# A minibinder against a clostridial methyltransferase

The starting design is a 72-residue minibinder with three helices. Its target is 5-methyltetrahydrofolate--homocysteine methyltransferase from an unclassified Clostridium, possibly just one domain of the enzyme.

Target sequence: MNIYIDFQFKIKKDEVISKLSYYNKFLKPNECNLIFNSLLPVLYEYANPYGVFKSEKNSKISVTDKYDYTIFCAVTLGNSISKKIDELFDKKDIKSALVLDSMAVFYLFEVASQLFEKIYKKASKLNLGLTPRISPGNKNFPLKYQKYIIDILKNEGPLDIKAEESFMLNPIYSMAYLYGADSKLALNKLDHSCDNCKNKDSCNIKKGLI

Starting binder sequence: MTEELLELIKAMIKEIKKNIPNFSDHQLKKFLKAIEAIAKFESNGGSSDEDLLYILRELRKAAIYIRININP

Predicted complex (target, then binder):
Amino acid sequence: MNIYIDFQFKIKKDEVISKLSYYNKFLKPNECNLIFNSLLPVLYEYANPYGVFKSEKNSKISVTDKYDYTIFCAVTLGNSISKKIDELFDKKDIKSALVLDSMAVFYLFEVASQLFEKIYKKASKLNLGLTPRISPGNKNFPLKYQKYIIDILKNEGPLDIKAEESFMLNPIYSMAYLYGADSKLALNKLDHSCDNCKNKDSCNIKKGLI
Amino acid sequence: MTEELLELIKAMIKEIKKNIPNFSDHQLKKFLKAIEAIAKFESNGGSSDEDLLYILRELRKAAIYIRININP
Repeated sequence: MNIYIDFQFKIKKDEVISKLSYYNKFLKPNECNLIFNSLLPVLYEYANPYGVFKSEKNSKISVTDKYDYTIFCAVTLGNSISKKIDELFDKKDIKSALVLDSMAVFYLFEVASQLFEKIYKKASKLNLGLTPRISPGNKNFPLKYQKYIIDILKNEGPLDIKAEESFMLNPIYSMAYLYGADSKLALNKLDHSCDNCKNKDSCNIKKGLI
Repeated sequence: MTEELLELIKAMIKEIKKNIPNFSDHQLKKFLKAIEAIAKFESNGGSSDEDLLYILRELRKAAIYIRININP
């Protein structure tokens, strides 16, 4: 099993600010910029990034059963950052809580992107192409599979992530997902589904919805 | 505070609504409970920031879930 804690602290300020611009009547852009700068050390101190992946040959999970391998993945920022954000809400510092929440989400995506680089390097050395990321939460891959992924990964070692009955992960800044891996797949470095790049209306990352 | 929080909550609901076609039944049920809580707050003449903060925190959880599982 592959466990990583050595993630680079990296978030794209413009993406965070763009996401929050939807709320600009509540949180003005110049305010958001100042709060972002003040919260960078807080994110660094309270986030504890952790990533794990495991390959399984001839997996029986239907979304990847046509590929030679399934790669189970999870990433988390740990509980300390979520507790810090809860404290800001409790103190009624809503502007800081929203900015730090958005920073945490984008940092979690950066952690997942860095984990993908490690997965891609290993798969490429074995001449295995990867599918785009496959996340639970749609009709073809229901939410119950969040627990399945976490349970598979927990068999290989300690993983401080749990799937709650509400289908949310605890800690809240956590992701569980998979890739298919196969020699018949192209060696393209593509982590996202294809509808992200050429269909603006379907690309919620670019819209800043989340 | 109360008025600003209510406006923020409504803005957040509008963003979450854009993803309703992609919701599971469970996600839709949780989102509708949040909408219902706002309607009860408004009809009861809600005067507590704590009620609005609770709603905001639940909507934040829904928004995070959407970004992670539906539109990462």

All structures and binding outcomes here are computational predictions, and none has been measured in an experiment.

The binder's first helix lays Leu5, Leu8 and Met12 on a hydrophobic patch formed by target Tyr23, Phe26, Ile94 and Leu98. Its second helix reaches target Ser166 through His26. Its third helix runs along the target, with Arg57 and Arg60 facing target Asp86, Asp90 and Asp101, followed by the nonpolar contacts of Ile64, Tyr65 and Ile68 and the hydrogen bonds of Asn69.

Each mutant is made from, and compared with, the baseline, meaning the best design up to that point. Substitutions are always in the binder.

## p.Ala39Ser

Ala39, in the second helix, has no lasting contact with the target. The serine mutant scores above the starting design and becomes the baseline. Ser39 stays clear of the target too, so the contacts do not explain the gain.

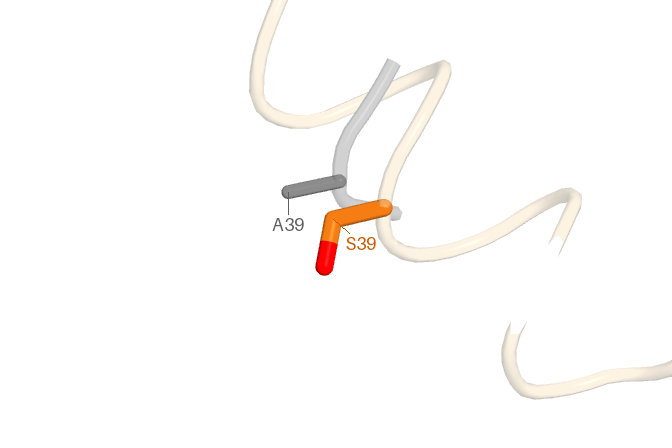
Close-up of p.Ala39Ser, with the old side chain in gray and the new in orange; target residues, blue in these views, are too distant to appear here. These views use one predicted model apiece and draw its polar contacts as dashes; the text goes by what most predictions agree on, which may be fewer bonds.

## p.Tyr65Met

Tyr65, in the third helix, rests against target Leu143 and Met168. With methionine the design scores level with the baseline, which stays unchanged. Met65 keeps only the Met168 contact, while binder Glu15 gains a hydrogen bond to target Tyr23. A flexible nonpolar chain appears to be an adequate stand-in for the ring.

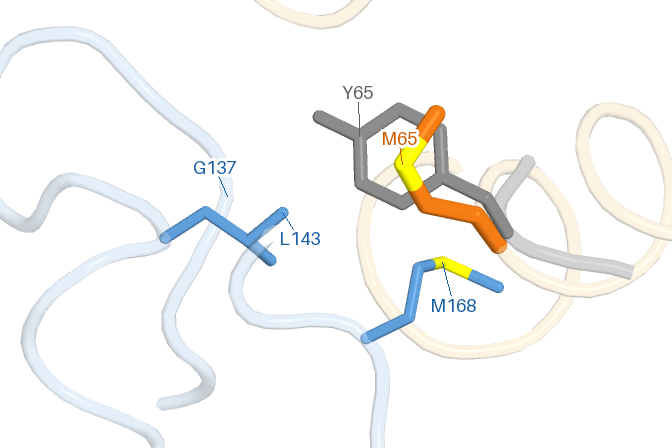
Position 65 in p.Tyr65Met, with target Gly137, Leu143 and Met168.

## p.Ile68Val

Ile68, late in the third helix, touches target Leu108 and Met175. Valine scores below the baseline and is dropped. One carbon shorter, it reaches only Met175, and neighboring binder Asn69 loses its contact with target Leu143 and its hydrogen bond to Gln146. The smaller side chain probably seats this end of the helix less well.

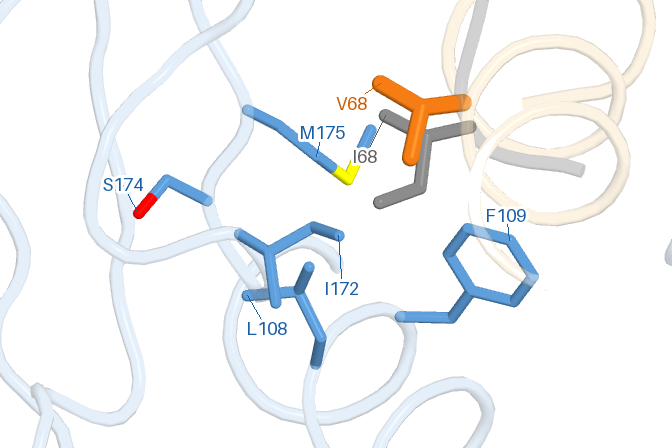
The p.Ile68Val substitution among target Leu108, Phe109 and Met175.

## p.Asp49Pro

Asp49, early in the third helix, only grazes target Lys92. The proline mutant scores below the baseline and is set aside. Pro49 has no regular target contact. Removing a negative charge near the lysine may be the cost, or proline's constrained backbone may suit this position poorly.

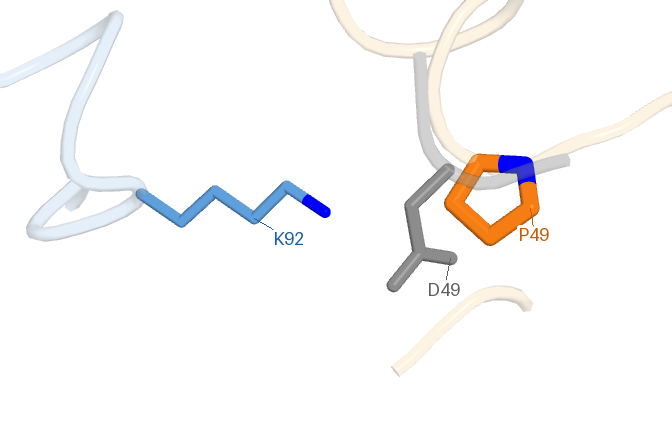
Close-up of p.Asp49Pro beside target Lys92.

## p.Glu15Asp

Glu15, in the first helix, lies against target Tyr22. Shortening it to aspartate leaves the design on a par with the baseline, and glutamate stays. Asp15 retains both the charge and the Tyr22 contact, which suggests that the extra reach is unnecessary.

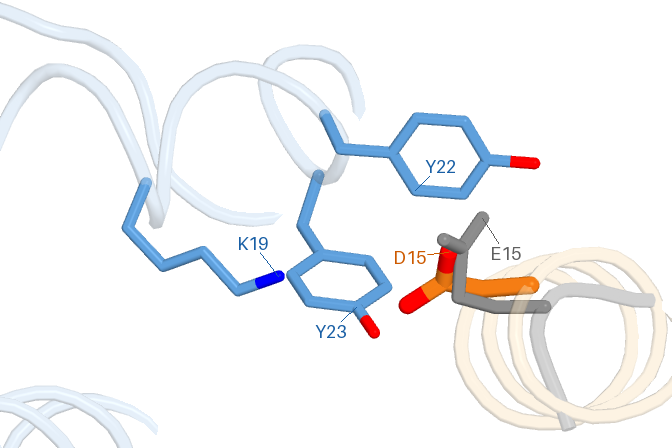
The p.Glu15Asp site with target Lys19, Tyr22 and Tyr23.

## p.Pro72Ser

Pro72, the binder's C-terminal residue, brushes target Phe109. Serine scores above the baseline and is carried forward with Ser39. It settles against Phe109 and forms a hydrogen bond to target Ser135, although binder Ile64 and Ile68 lose touch with target Asp101 and Leu108, respectively. A polar, less constrained residue plausibly adapts to this partly polar surface better than proline does.

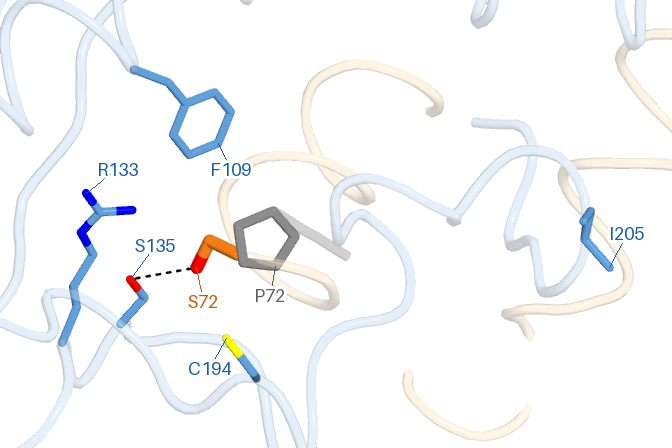
Close-up of p.Pro72Ser near target Phe109, Arg133 and Ser135.

## p.Ile55Leu

Ile55 belongs to the third helix but makes no persistent target contact. Its isomer leucine scores far below the baseline and is discarded. Leu55 is also off the interface, yet the binder shifts on the target. Binder Arg57 loses its salt bridge to target Asp86 and its contact with Phe89, and binder His26 leaves target Ser166. New hydrogen bonds to target Tyr23 do not compensate. Moving the side-chain branch may alter how the binder's helices fit together.

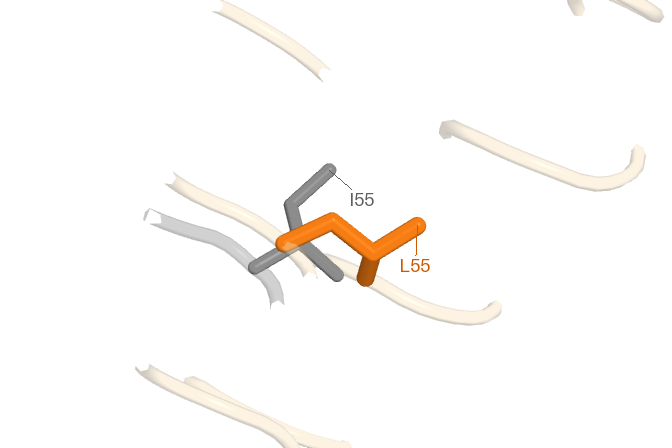
The p.Ile55Leu site, with no target residue near enough to draw.

## p.Lys61Gln

Lys61, midway along the third helix, leans on target Ile172. Glutamine scores about even with the baseline, so lysine remains. Gln61 only skims Ile172, implying that neither the charge nor a close contact matters much here.

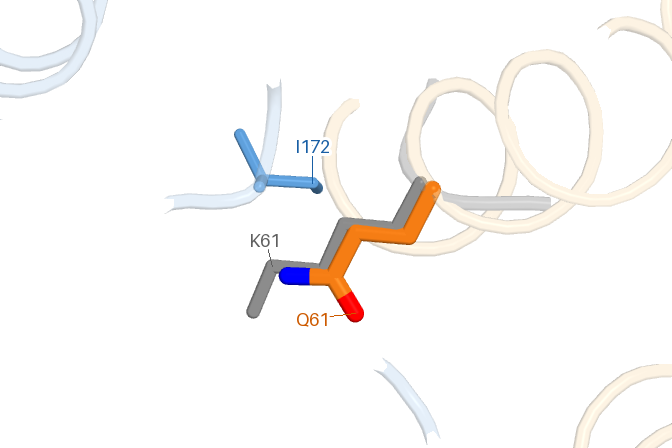
Close-up of p.Lys61Gln next to target Ile172.

## p.Phe23Met

Binder Phe23, in the loop after the first helix, does not consistently touch the target. Methionine scores far below the baseline and is not kept. Met23 is likewise out of contact, but distant interactions change. Binder Arg57 loses its salt bridge to target Asp86, and binder Arg67 leaves target Val105 and Phe106, while the first helix gains contact with target Tyr23. The ring may brace the binder internally, though the interface alone cannot establish this.

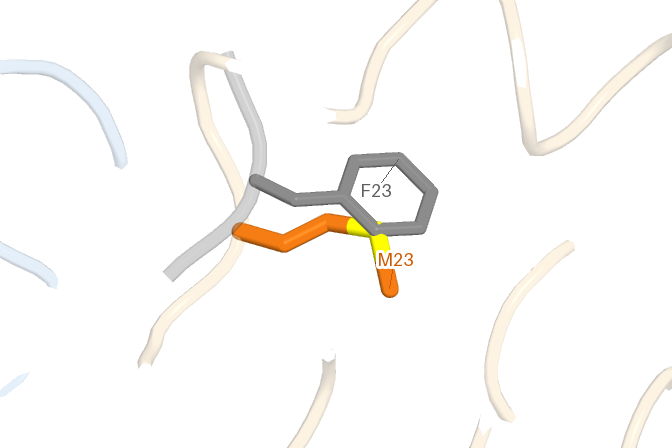
View of p.Phe23Met, with no target residue in drawing range.

## p.Leu8Met

In this baseline, Leu8 of the first helix contacts target Phe26. The methionine mutant scores below it, and leucine stays. Met8 spreads across target Phe26, Ile94 and Lys95, while binder Glu7 replaces Glu4 against Phe26. Touching more residues need not mean a better fit: leucine's compact shape probably matches this patch more closely.

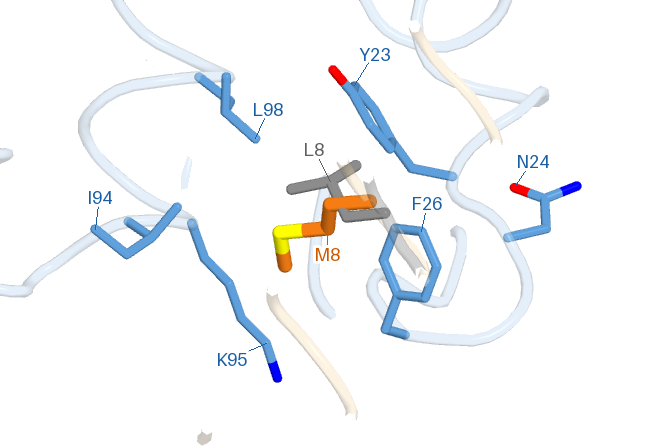
The p.Leu8Met substitution amid target Tyr23, Phe26, Ile94, Lys95 and Leu98.

## p.Leu5Phe and p.Ser24Asp

Leu5, in the first helix, touches target Ile94, while Ser24, in the following loop, has no stable target contact. The double mutant scores above the baseline, and both substitutions join Ser39 and Ser72.

Phe5 spans target Phe26 and Ile94, and Asp24 lightly touches target Leu143. Binder Ala11, Gln27 and Asp49 gain contacts with target Tyr23, Met168 and Lys92, respectively. Meanwhile, binder Glu50 loses its salt bridge to Lys92, and Leu53 leaves target Lys92 and Ile94. An aromatic ring could cover the hydrophobic patch more fully, but neither substitution is tested alone, so the gain belongs to the pair.

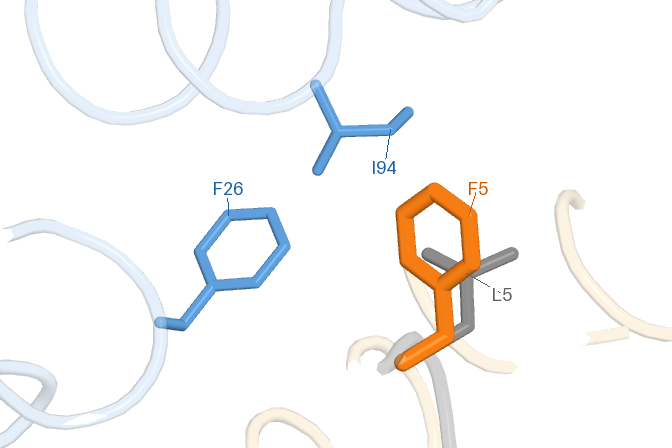
Close-up of p.Leu5Phe with target Phe26 and Ile94.

## p.Arg57Val

Arg57, in the third helix, forms a salt bridge with target Asp90, hydrogen-bonds to the backbone of Asp86 and lies against Phe89. Valine scores far below the baseline and is rejected. Only the Phe89 contact survives, and binder Glu50 replaces Asp49 as the partner of target Lys92. This acidic stretch of the target seems to need a long, positively charged side chain. Valine's low helix propensity may add to the loss.

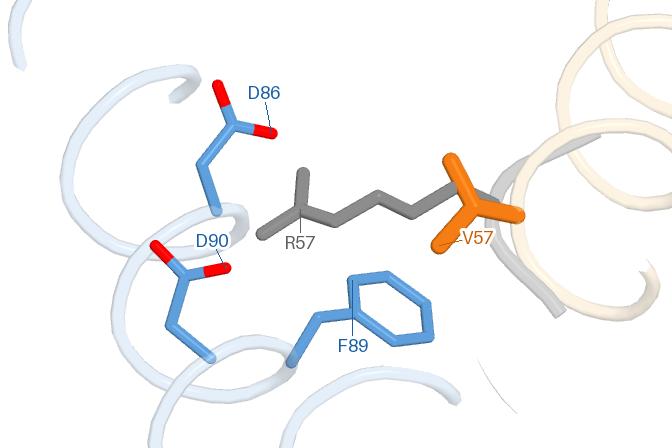
The p.Arg57Val site facing target Asp86, Phe89 and Asp90.

## p.Leu8Ile

Leu8 now nestles among target Tyr23, Phe26 and Leu98. Isoleucine scores below the baseline, so leucine is again retained. Ile8 keeps Phe26 but trades Tyr23 and Leu98 for Ile94, and binder Phe5 loses its own contact with Phe26. Methionine and isoleucine are both hydrophobic and close to leucine in size, so the preference is probably one of shape.

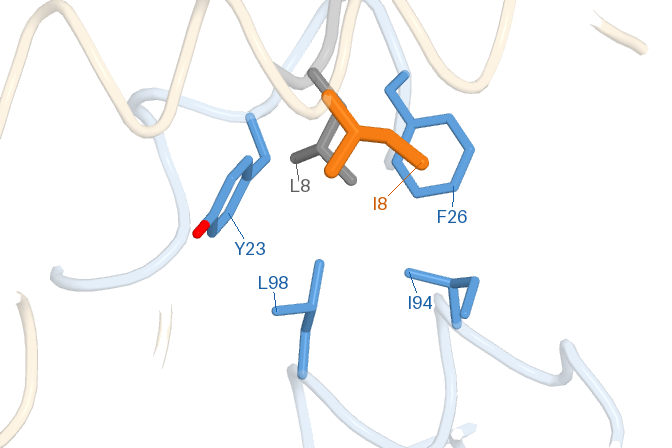
Close-up of p.Leu8Ile with target Tyr23, Phe26, Ile94 and Leu98.

## p.Ser72Gln

Terminal Ser72 touches target Phe109 and hydrogen-bonds to Ser135. Glutamine scores much the same as the baseline, and serine stays. Gln72 rests against Ser135 with neither of the earlier interactions. The advantage over proline may therefore come from a flexible, polar terminus more than from that particular hydrogen bond.

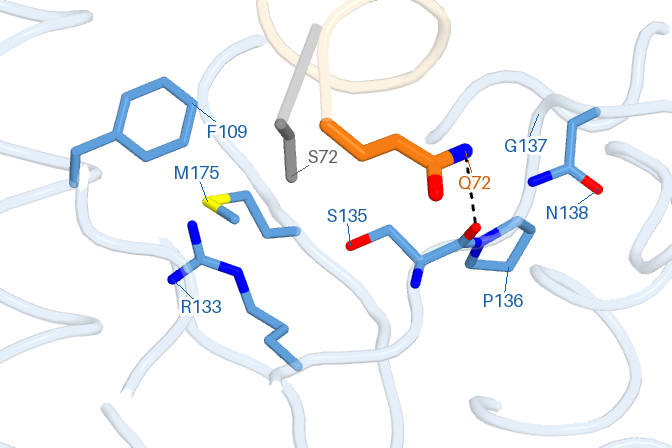
The p.Ser72Gln substitution near target Phe109, Arg133, Ser135 and Pro136.

## p.Phe23Met with Phe5 and Asp24 present

Binder Phe23, now next to Asp24, still has no lasting target contact. Methionine once more scores far below the baseline and is dropped. Met23 just brushes target Lys139, binder His26 moves from target Ser166 to Phe167, and binder Phe5 and Leu56 lose target Phe26 and Ile94, respectively. A large loss in both backgrounds strengthens the inference that the ring supports the binder's own structure.

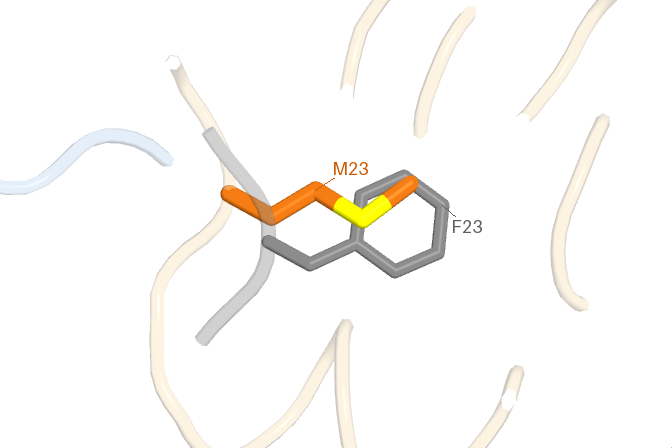
Close-up of p.Phe23Met, with no target residue close enough to show.

## p.Asn69Gln

Asn69, near the end of the third helix, hydrogen-bonds to target Gln146 and the backbone of Pro136, and touches Leu143. With glutamine the mutant scores far below the baseline, so asparagine remains. Gln69 keeps Gln146 and Leu143 but loses the backbone bond, and the binder repositions. Binder Phe5, Gln27 and Asp49 lose their contacts with target Phe26, Met168 and Lys92, respectively, while new hydrogen bonds form elsewhere. The extra methylene probably leaves the amide unable to satisfy both partners in the original orientation.

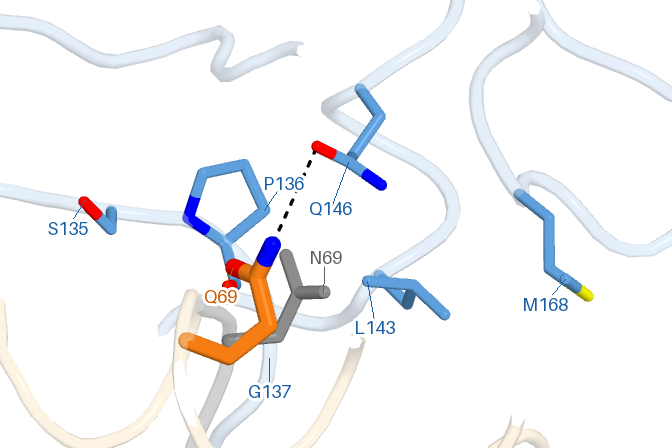
The p.Asn69Gln site with target Pro136, Leu143, Gln146 and Met168.

## p.Leu53Val

Leu53, in the third helix, sits against target Phe89. Valine scores on a level with the baseline and is not adopted. Val53 still reaches Phe89, and binder Leu56 now touches it too, perhaps making up for the smaller side chain. Binder Arg57 loses its hydrogen bond to the backbone of target Asp86 at no evident cost.

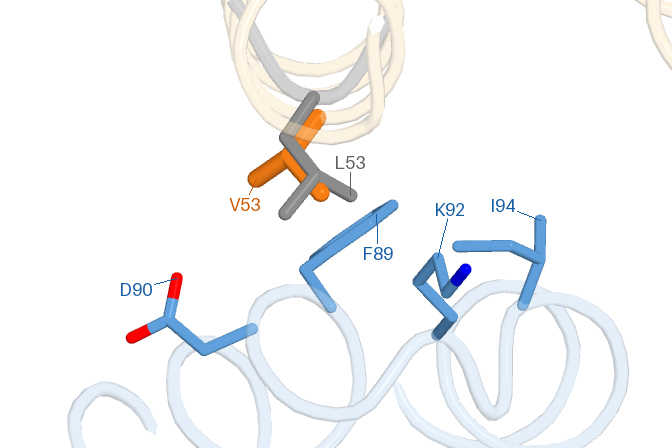
Close-up of p.Leu53Val with target Phe89, Asp90, Lys92 and Ile94.

## The resulting design

The best design carries p.Leu5Phe, p.Ser24Asp, p.Ala39Ser and p.Pro72Ser. It scores far above the starting design, and its interface is predicted with confidence.

Final binder sequence: MTEEFLELIKAMIKEIKKNIPNFDDHQLKKFLKAIEAISKFESNGGSSDEDLLYILRELRKAAIYIRININS

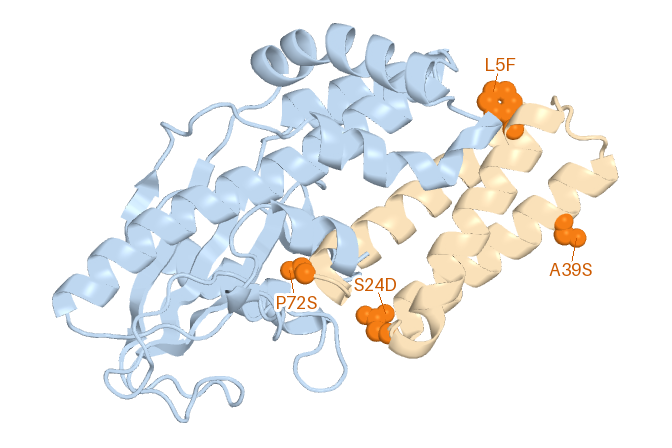
The whole complex, with the target in pale blue, the binder in pale orange and the side chains that differ from the start as orange spheres.

## What this target wants from a binder

The predictions favor a hydrophobic face on the first helix, set against target Tyr23, Phe26, Ile94 and Leu98. Leucine is preferred at position 8, and Phe5 fits alongside it, though its support comes only in combination with Asp24.

On the third helix, they favor Arg57 opposite target Asp90, the bulk of Ile68 against target Met175, and the short amide of Asn69 between target Pro136 and Gln146. Binder Arg60, paired with target Asp86 and Asp101, and Ile64, against target Ile172 and Tyr173, also carry the modelled interface, but neither is varied. A polar residue suits position 72, and positions 15, 53, 61 and 65 tolerate the alternatives tried.

The changes predicted to weaken binding are valine at 57 or 68, a longer amide at 69, methionine or isoleucine at 8, and proline at 49. Away from the interface, the predictions favor serine at 39 and strongly favor keeping Phe23 and Ile55, where even conservative substitutions disturb contacts elsewhere.